# A nanobody interface with a putative myelin P2 protein

The target was a putative myelin P2 protein from the sea cucumber Stichopus japonicus. Its site comprised an exposed strand, a helical region and neighbouring loops.

Target sequence: MAVNQYVGSWTHEKSEGLDEFLKAMGVGSIKRKMATTVNPSFRVELDGNKIVIHQKLLMKAKRTVFEFDVERTDQNPLDGKDVQVTETMDGEHWNTKCSNGVTMARSIVDGKLIVKQTFEGVTFQRTFVKAK

The binder was a nanobody (VHH) of 121 residues, with three variable loops, CDR1 to CDR3.

Starting nanobody sequence: QVQLVESGGGLVQAGGSLRLSCAASGFTLSNAAAHWYRQAPGKEREWVAAILIDGGFTHYADSVKGRFTISRDNAKNTVYLQMNSLKPEDTAVYYCNVNRIYRGGSYRSYWGQGTQVTVSS

Folding the sequences together gives this model.
Amino acid sequence: MAVNQYVGSWTHEKSEGLDEFLKAMGVGSIKRKMATTVNPSFRVELDGNKIVIHQKLLMKAKRTVFEFDVERTDQNPLDGKDVQVTETMDGEHWNTKCSNGVTMARSIVDGKLIVKQTFEGVTFQRTFVKAK
Amino acid sequence: QVQLVESGGGLVQAGGSLRLSCAASGFTLSNAAAHWYRQAPGKEREWVAAILIDGGFTHYADSVKGRFTISRDNAKNTVYLQMNSLKPEDTAVYYCNVNRIYRGGSYRSYWGQGTQVTVSS
Repeated sequence: MAVNQYVGSWTHEKSEGLDEFLKAMGVGSIKRKMATTVNPSFRVELDGNKIVIHQKLLMKAKRTVFEFDVERTDQNPLDGKDVQVTETMDGEHWNTKCSNGVTMARSIVDGKLIVKQTFEGVTFQRTFVKAK
Repeated sequence: QVQLVESGGGLVQAGGSLRLSCAASGFTLSNAAAHWYRQAPGKEREWVAAILIDGGFTHYADSVKGRFTISRDNAKNTVYLQMNSLKPEDTAVYYCNVNRIYRGGSYRSYWGQGTQVTVSS
């Protein structure tokens, strides 16, 4: 199962291109500076055919449950508005499409989780390492 | 080679105080965000406090506001966590994290190995 390689706990190692991505999303300079204080972590679990993600971002924790290829409603973290989200597994790549035009691509490269987020042709990347 | 080394942990009675230090080597603390995290036995690691090194902006988890203070001393290349009015619930391994910030808002995270804090009732 291709999803099995994503199971486990992941801690942030580095982020690249965040400022230009947030500019494309319309985020002001103060909030872009504050974004460098973010040190996200998450845990991926399987529950039958459902995927459970536990995300932590400073004080906030979020639990998301989804099935691949089943659209869900979620909240845009920047403005709180509803977005429709579909997760797909294309080979070993875990892709996300959002109704607001954001896409995400996850892959495992040399045991590290690479997450690319794209909006209007601007891509930023995060790298995560497997936590003990 | 970047290293972060925590110190100042120990055993303390409830109501007491401790000061943790996180000494950075291999780079100068500037254009960085520093954090303290903690992990109690059997629990997931949780965020405690953050400071933007250059601007001095600080932020705290609700569970420690008013009791803990994060600070830095740039001359000593060191980040601190002053912990007052300690409670048994504060018992954990405390970890230092530094986000070293580069051009374009790129940043890389570094972690220390932790220091044990034990608060007895």

Numbering ran sequentially along each chain and followed no antibody scheme. All structures and effects were obtained by computation, and none by experiment. Each mutant was made from, and compared with, the best design so far, called the template.

## CDR3 along the target's strand

Judged against the template, the S109D mutant's predicted hold on the target was far looser. Binder Ser109, in CDR3, had hydrogen-bonded to target His12 and Asn39 while its backbone paired with that of Glu13. Aspartate kept the His12 and backbone bonds but lost the bond to Asn39. It also placed a negative charge against Glu13, so repulsion probably added to the cost.

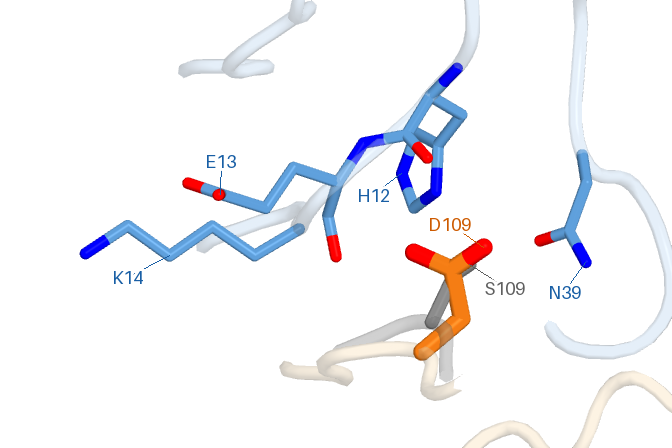
S109D beside target His12, Glu13 and Asn39, with the old side chain gray, the new one orange and target residues blue. The close-ups each come from a single predicted structure, whose polar contacts are dashed; a bond that most other predictions lack is treated as absent in the text.

Under S106K, the interface was predicted to become weaker. Binder Ser106 had hydrogen-bonded to the backbone of target Gly17, whereas lysine lay against Glu16 without forming a salt bridge. Nearby, binder Arg108 lost its packing and salt bridge with target Glu13. A short hydroxyl side chain apparently suited this close approach to the backbone better than a long, charged one.

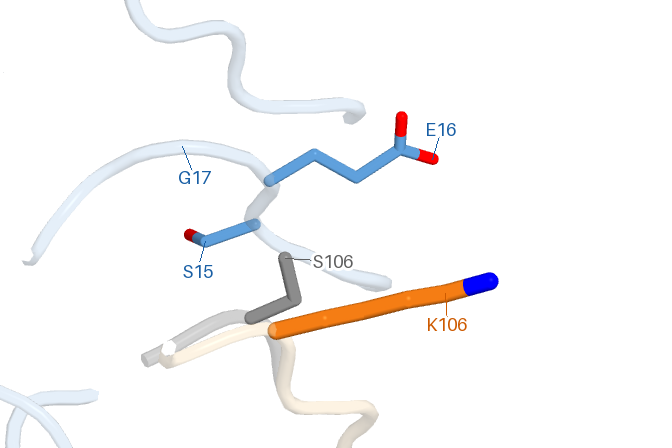
S106K beside target Ser15, Glu16 and Gly17.

As for G105D+Y107V+R108L, this mutant was expected to bind worse. Binder Tyr107 had packed against target His12, Ser15, Thr36 and Val38, and hydrogen-bonded to Arg126 and the Val38 backbone. Valine kept only the backbone pairing with Ser15 and packing against Ser15 and Thr36. Binder Leu108 could not form the salt bridge to target Glu13, Asp105 settled against target Gly17, and neighbouring CDR3 hydrogen bonds disappeared. Losing the tyrosine was a plausible cause, though the replacements were not separated.

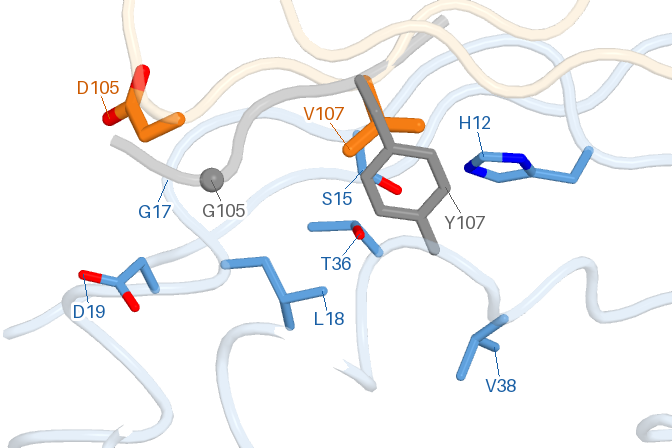
Y107V and G105D among target His12, Ser15, Gly17, Thr36 and Val38.

S109L on the binder moved predicted binding up relative to the template. Leucine gave up serine's hydrogen bonds to target His12 and Asn39 and packed against both instead, preserving the backbone pairing with Glu13. Nonpolar packing seemed to be worth more here, perhaps because polar groups must shed water before they can bond. The gain came even though binder Arg108 lost its salt bridge to target Glu13. S109L was carried forward.

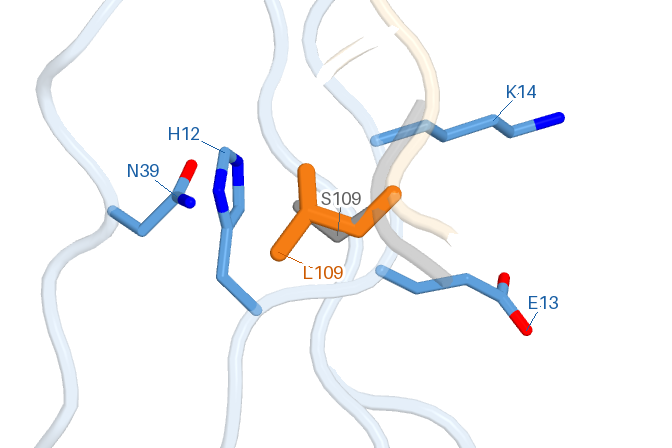
S109L beside target His12, Glu13, Lys14 and Asn39.

With G104H+Y107Q, predicted binding went down sharply. In the template, binder Gly104 had made a backbone hydrogen bond with target Asp19, and binder Tyr107 had reached target Val38 and Arg126. The mutant could not be placed reliably on the target, so its contacts were unknown. Glutamine may have been a poor substitute for the aromatic ring, but the histidine could also have been responsible.

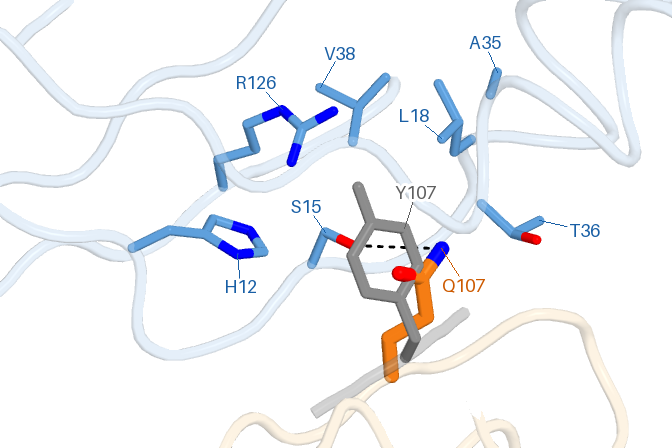
Y107Q with target His12, Ser15, Thr36, Val38 and Arg126.

The outcome of A33V+G55D+L109S was a predicted loss of binding. In CDR1, Val33 packed against target Thr37 as alanine had, and in CDR2, Asp55 only grazed target Lys33. The restored Ser109 recovered its hydrogen bonds to target His12 and Asn39, while binder Leu52 lost its packing against target Lys33 and Thr37. New framework contacts with target Asn39 did not compensate. Undoing the favourable leucine probably explained at least part of the loss.

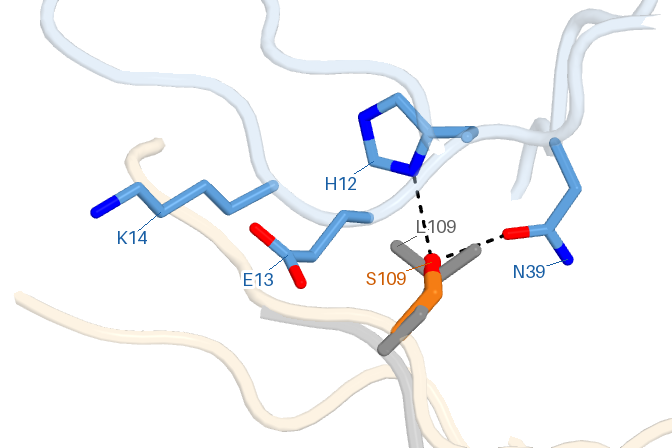
L109S beside target His12, Glu13, Lys14 and Asn39.

Compared with the template, the L109F mutant had a far looser computed hold. Leucine had fitted against target His12, Glu13 and Asn39, but phenylalanine yielded no trustworthy arrangement of the complex, leaving no contacts to interpret. One possibility was that the space accepted a medium aliphatic side chain but not a larger, rigid ring.

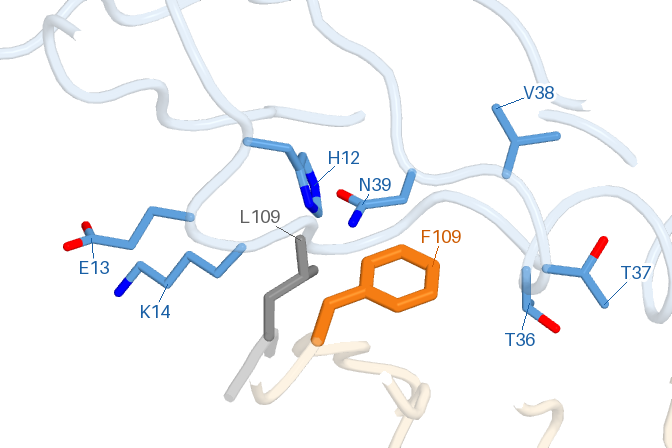
L109F with target His12, Glu13, Val38 and Asn39.

Under G55I+R100E+L109S, the modelled interface became much weaker. Binder positions 55 and 100 made no lasting contact with the target before or after replacement, and Ser109 again traded leucine's packing for hydrogen bonds to target His12 and Asn39. The contacts did not explain the size of the drop. Reversing the charge at position 100 might have affected the shape of CDR3.

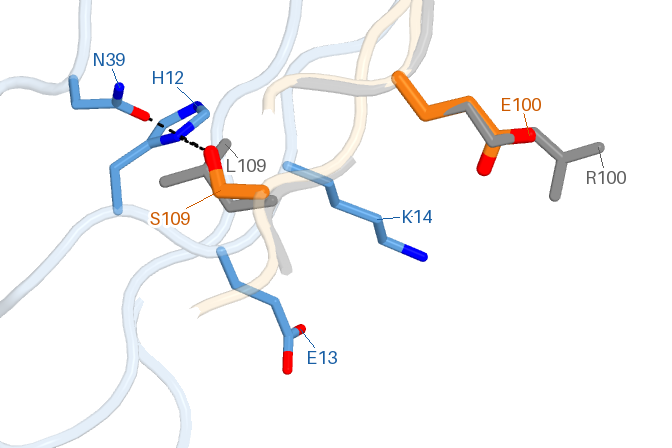
L109S and R100E with target His12, Glu13, Lys14 and Asn39.

## CDR2 and CDR3 around the target's helices

As for G55E+G105Y, this mutant was expected to bind better. Binder Gly105, lacking a side chain, had only brushed target Leu18, Asp19 and Thr36. Tyrosine packed against Asp19, Arg32, Lys33 and Thr36, while binder Glu55 made marginal contact with target Lys33. Binder Phe57 also gained packing against target Met34, and Gly104 a backbone bond with target Leu18. A ring covering unused helical surface was the likelier source of the gain, although neither replacement was tested alone. Both entered the template.

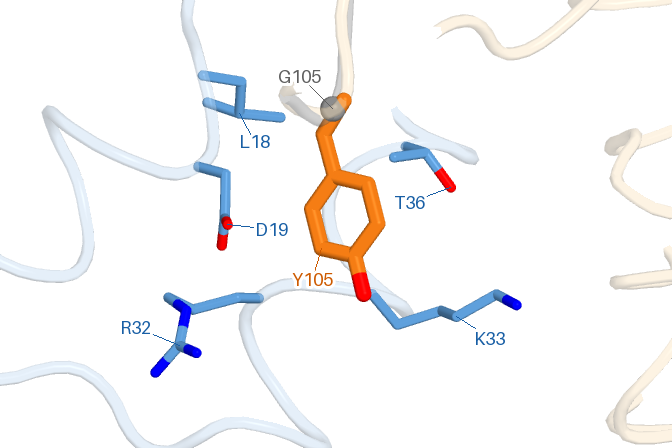
G105Y among target Leu18, Asp19, Arg32, Lys33 and Thr36.

Y107H on the binder sent predicted binding far below that of the template. Tyrosine had packed against target His12, Ser15 and Thr36 and bonded to Ser15, Val38 and Arg126, but histidine merely skimmed Thr36. The nanobody shifted, and its Asn97 and Asn99 lost their hydrogen bonds to target Asn39. A smaller aromatic ring apparently could not span this site, suggesting that Tyr107 helped to position the whole binder.

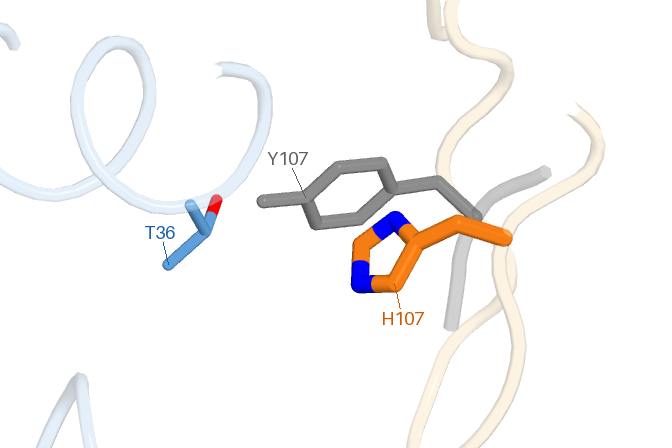
Y107H near target Thr36, with the old binder laid onto the new pose.

With Y107S, computed binding went down steeply. Serine preserved the backbone pairing with target Ser15 and added another hydrogen bond to it, but lost the ring's packing and the bonds to target Val38 and Arg126. Read alongside the histidine mutant, this implied that the position needed both a large ring and a hydroxyl held at its far end.

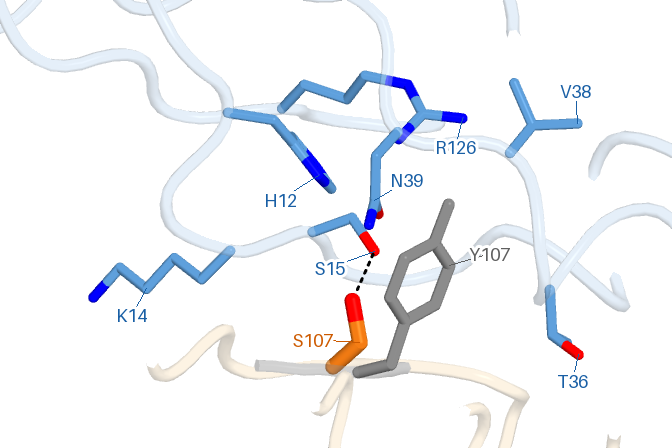
Y107S among target His12, Ser15, Thr36, Val38 and Arg126.

The outcome of G104E+S106G was a large loss of predicted binding. Binder Gly104 had made backbone hydrogen bonds with target Leu18 and Asp19. Glutamate lost these and sat near the like charge of target Glu20. Meanwhile, glycine at binder position 106 gave up the bond to target Gly17. Repulsion, lost bonds and a more flexible loop could each have contributed.

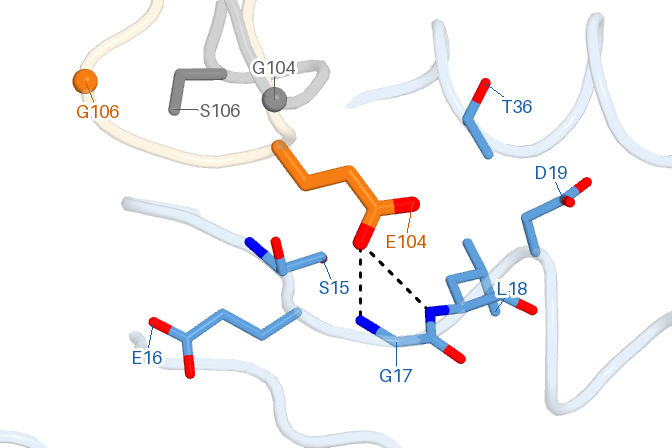
G104E and S106G near target Gly17, Leu18 and Asp19, with the old binder laid onto the new pose.

Judged against the template, the predicted hold of A33G+L52V+I101L was far looser. Binder Ala33 had rested on target Thr37, Leu52 on target Lys33, Met34 and Thr37, and Ile101 on target Thr36. No dependable binding geometry emerged for the mutant. Each replacement was chemically modest, but together they shortened or reshaped side chains lying against one helix, which may have spoiled the fit.

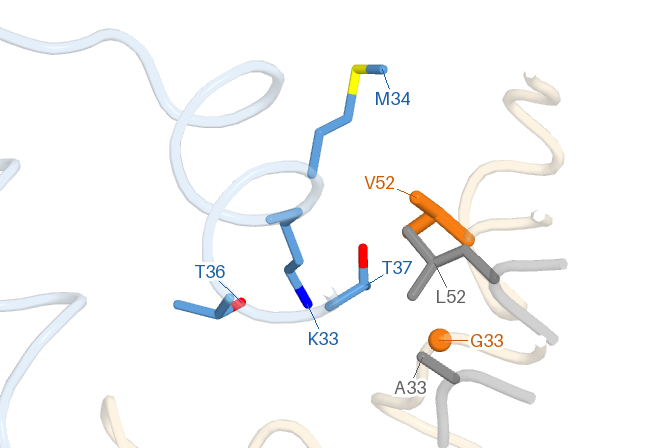
L52V and A33G with target Lys33, Met34, Thr36 and Thr37.

Under H59I+Y105E, the interface was predicted to weaken greatly. In CDR2, His59 had made no steady contact, and isoleucine scarcely reached target Met34. Binder Glu105 hydrogen-bonded to the backbone of target Gly17 but gave up tyrosine's packing across the helices. Binder Asn99 and Ile101 also lost their contacts with target Thr36. These changes pointed to the missing ring, without isolating it as the cause.

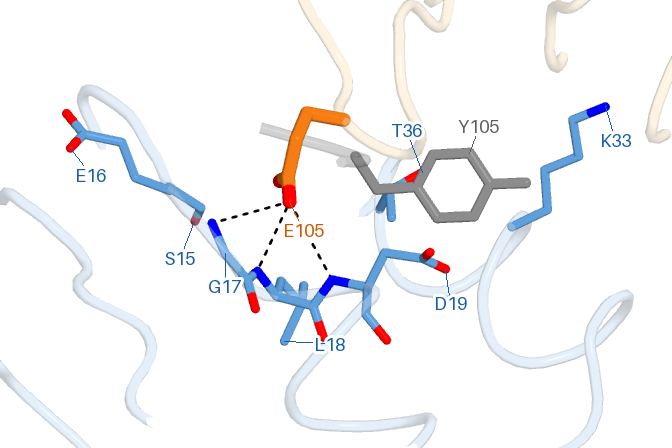
Y105E among target Gly17, Asp19, Lys33 and Thr36.

As for L52M+G104A+S106R, this mutant was expected to bind far worse. It altered the leucine lying against target Lys33, Met34 and Thr37, along with the CDR3 residues bonded to the target backbone from Gly17 to Asp19. Its placement was too uncertain to reveal new contacts. Arginine at binder position 106 resembled the unfavourable lysine tried earlier, but any of the replacements could have mattered.

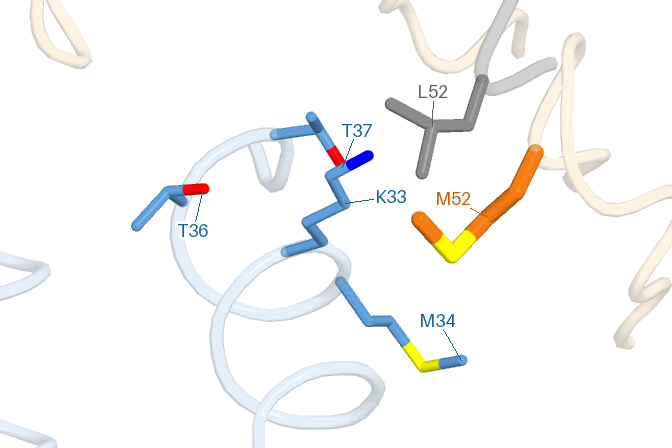
L52M with target Lys33, Met34, Thr36 and Thr37.

## The edges of the site near target Glu20 and Met34

D54S+G104N+R108Y on the binder moved predicted binding up from the template. Binder Asn104 retained the backbone bonds with target Leu18 and Asp19, packed against Gly17 and Glu20, and hydrogen-bonded to the Glu20 backbone. Binder Tyr108 lay against target Lys14 as arginine had, but without bringing positive charges together. Binder Ser54, like the aspartate before it, made no steady contact. The added bonding and the relief of repulsion were both plausible contributors, and all three replacements were carried forward.

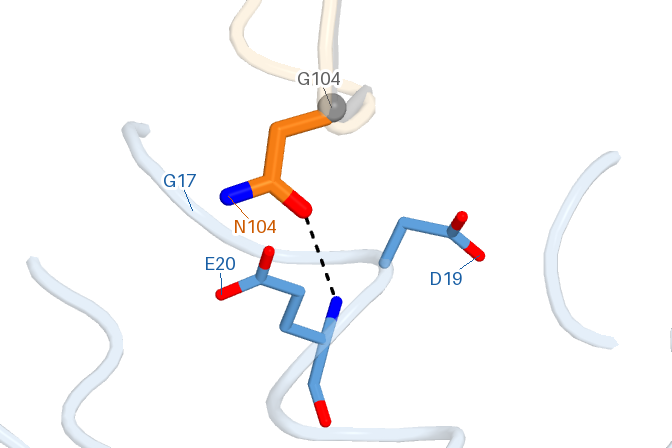
G104N beside target Gly17, Asp19 and Glu20.

With N104Y+L109N, modelled binding went down sharply. Binder Tyr104 kept the backbone bonds with target Leu18 and Asp19 but lost asparagine's contacts with Gly17 and Glu20. Binder Asn109 hydrogen-bonded to target Asn39 but no longer packed against His12 or Glu13. This agreed with a preference for leucine over polar residues at 109, although the loss could not be divided between the positions.

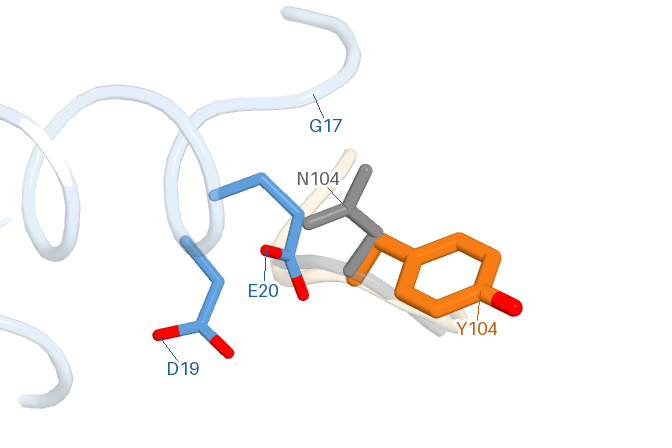
N104Y beside target Gly17, Asp19 and Glu20.

The outcome of H59W was no real change in predicted binding. Binder His59 had lightly touched target Met34, whereas tryptophan packed against Met34 and Thr37. The contacts did not explain why this extra packing brought no benefit, and the template kept its histidine.

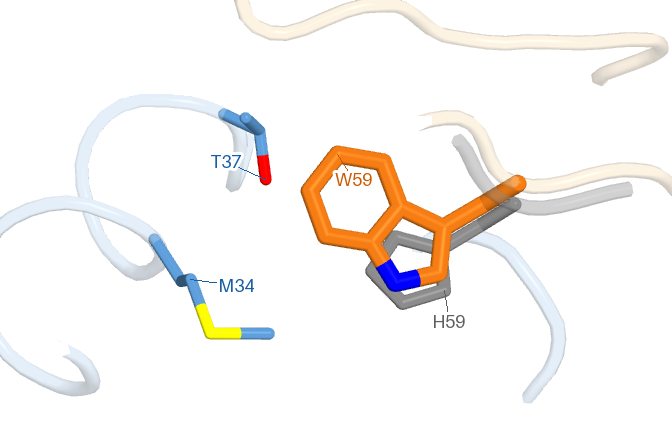
H59W beside target Met34 and Thr37.

## The interface as a whole

The best design was D54S+G55E+G104N+G105Y+R108Y+S109L, which was predicted to bind far better than the starting nanobody. Its interface was modelled with confidence and included a salt bridge from binder Glu55 to target Lys33.

Final nanobody sequence: QVQLVESGGGLVQAGGSLRLSCAASGFTLSNAAAHWYRQAPGKEREWVAAILISEGFTHYADSVKGRFTISRDNAKNTVYLQMNSLKPEDTAVYYCNVNRIYRNYSYYLYWGQGTQVTVSS

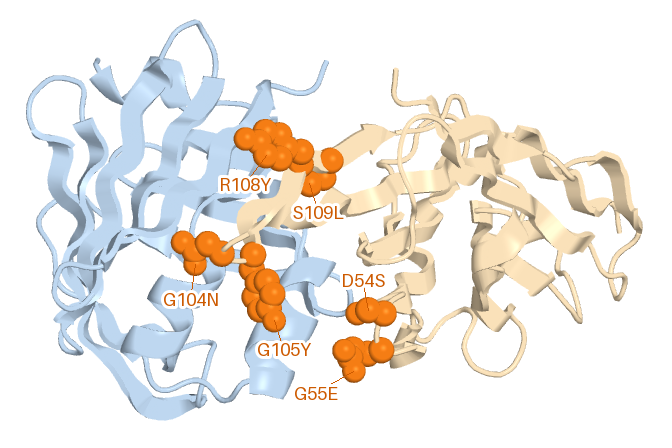
The final complex, with the target pale blue, the binder pale orange and side chains that differed from the start as orange spheres.

The predictions favoured a CDR3 that paired its backbone with the target's at Glu13, Ser15, Leu18 and Asp19 while its side chains filled the adjoining surface. Single replacements gave the clearest preferences: tyrosine at binder position 107 to reach target Val38 and Arg126, medium-sized nonpolar leucine at 109, and serine over lysine at 106. Combined replacements supported, less directly, tyrosine at 105 against the helices, asparagine at 104, uncharged tyrosine at 108 beside target Lys14, and glutamate at 55 near target Lys33.

Around these, the favoured design kept binder Ala33, His35, Leu52, Phe57 and Ile101 against the target's helical surface, Asn97 and Asn99 bonded to target Asn39, and framework Glu44 and Trp47 against target Lys56, Leu58 and Met59. The predictions argued against shrinking binder Tyr107 or placing aspartate or phenylalanine at 109. More tentatively, they also disfavoured acidic side chains at 104 or 105, and reshaping several of the binder's helix-facing nonpolar residues at once.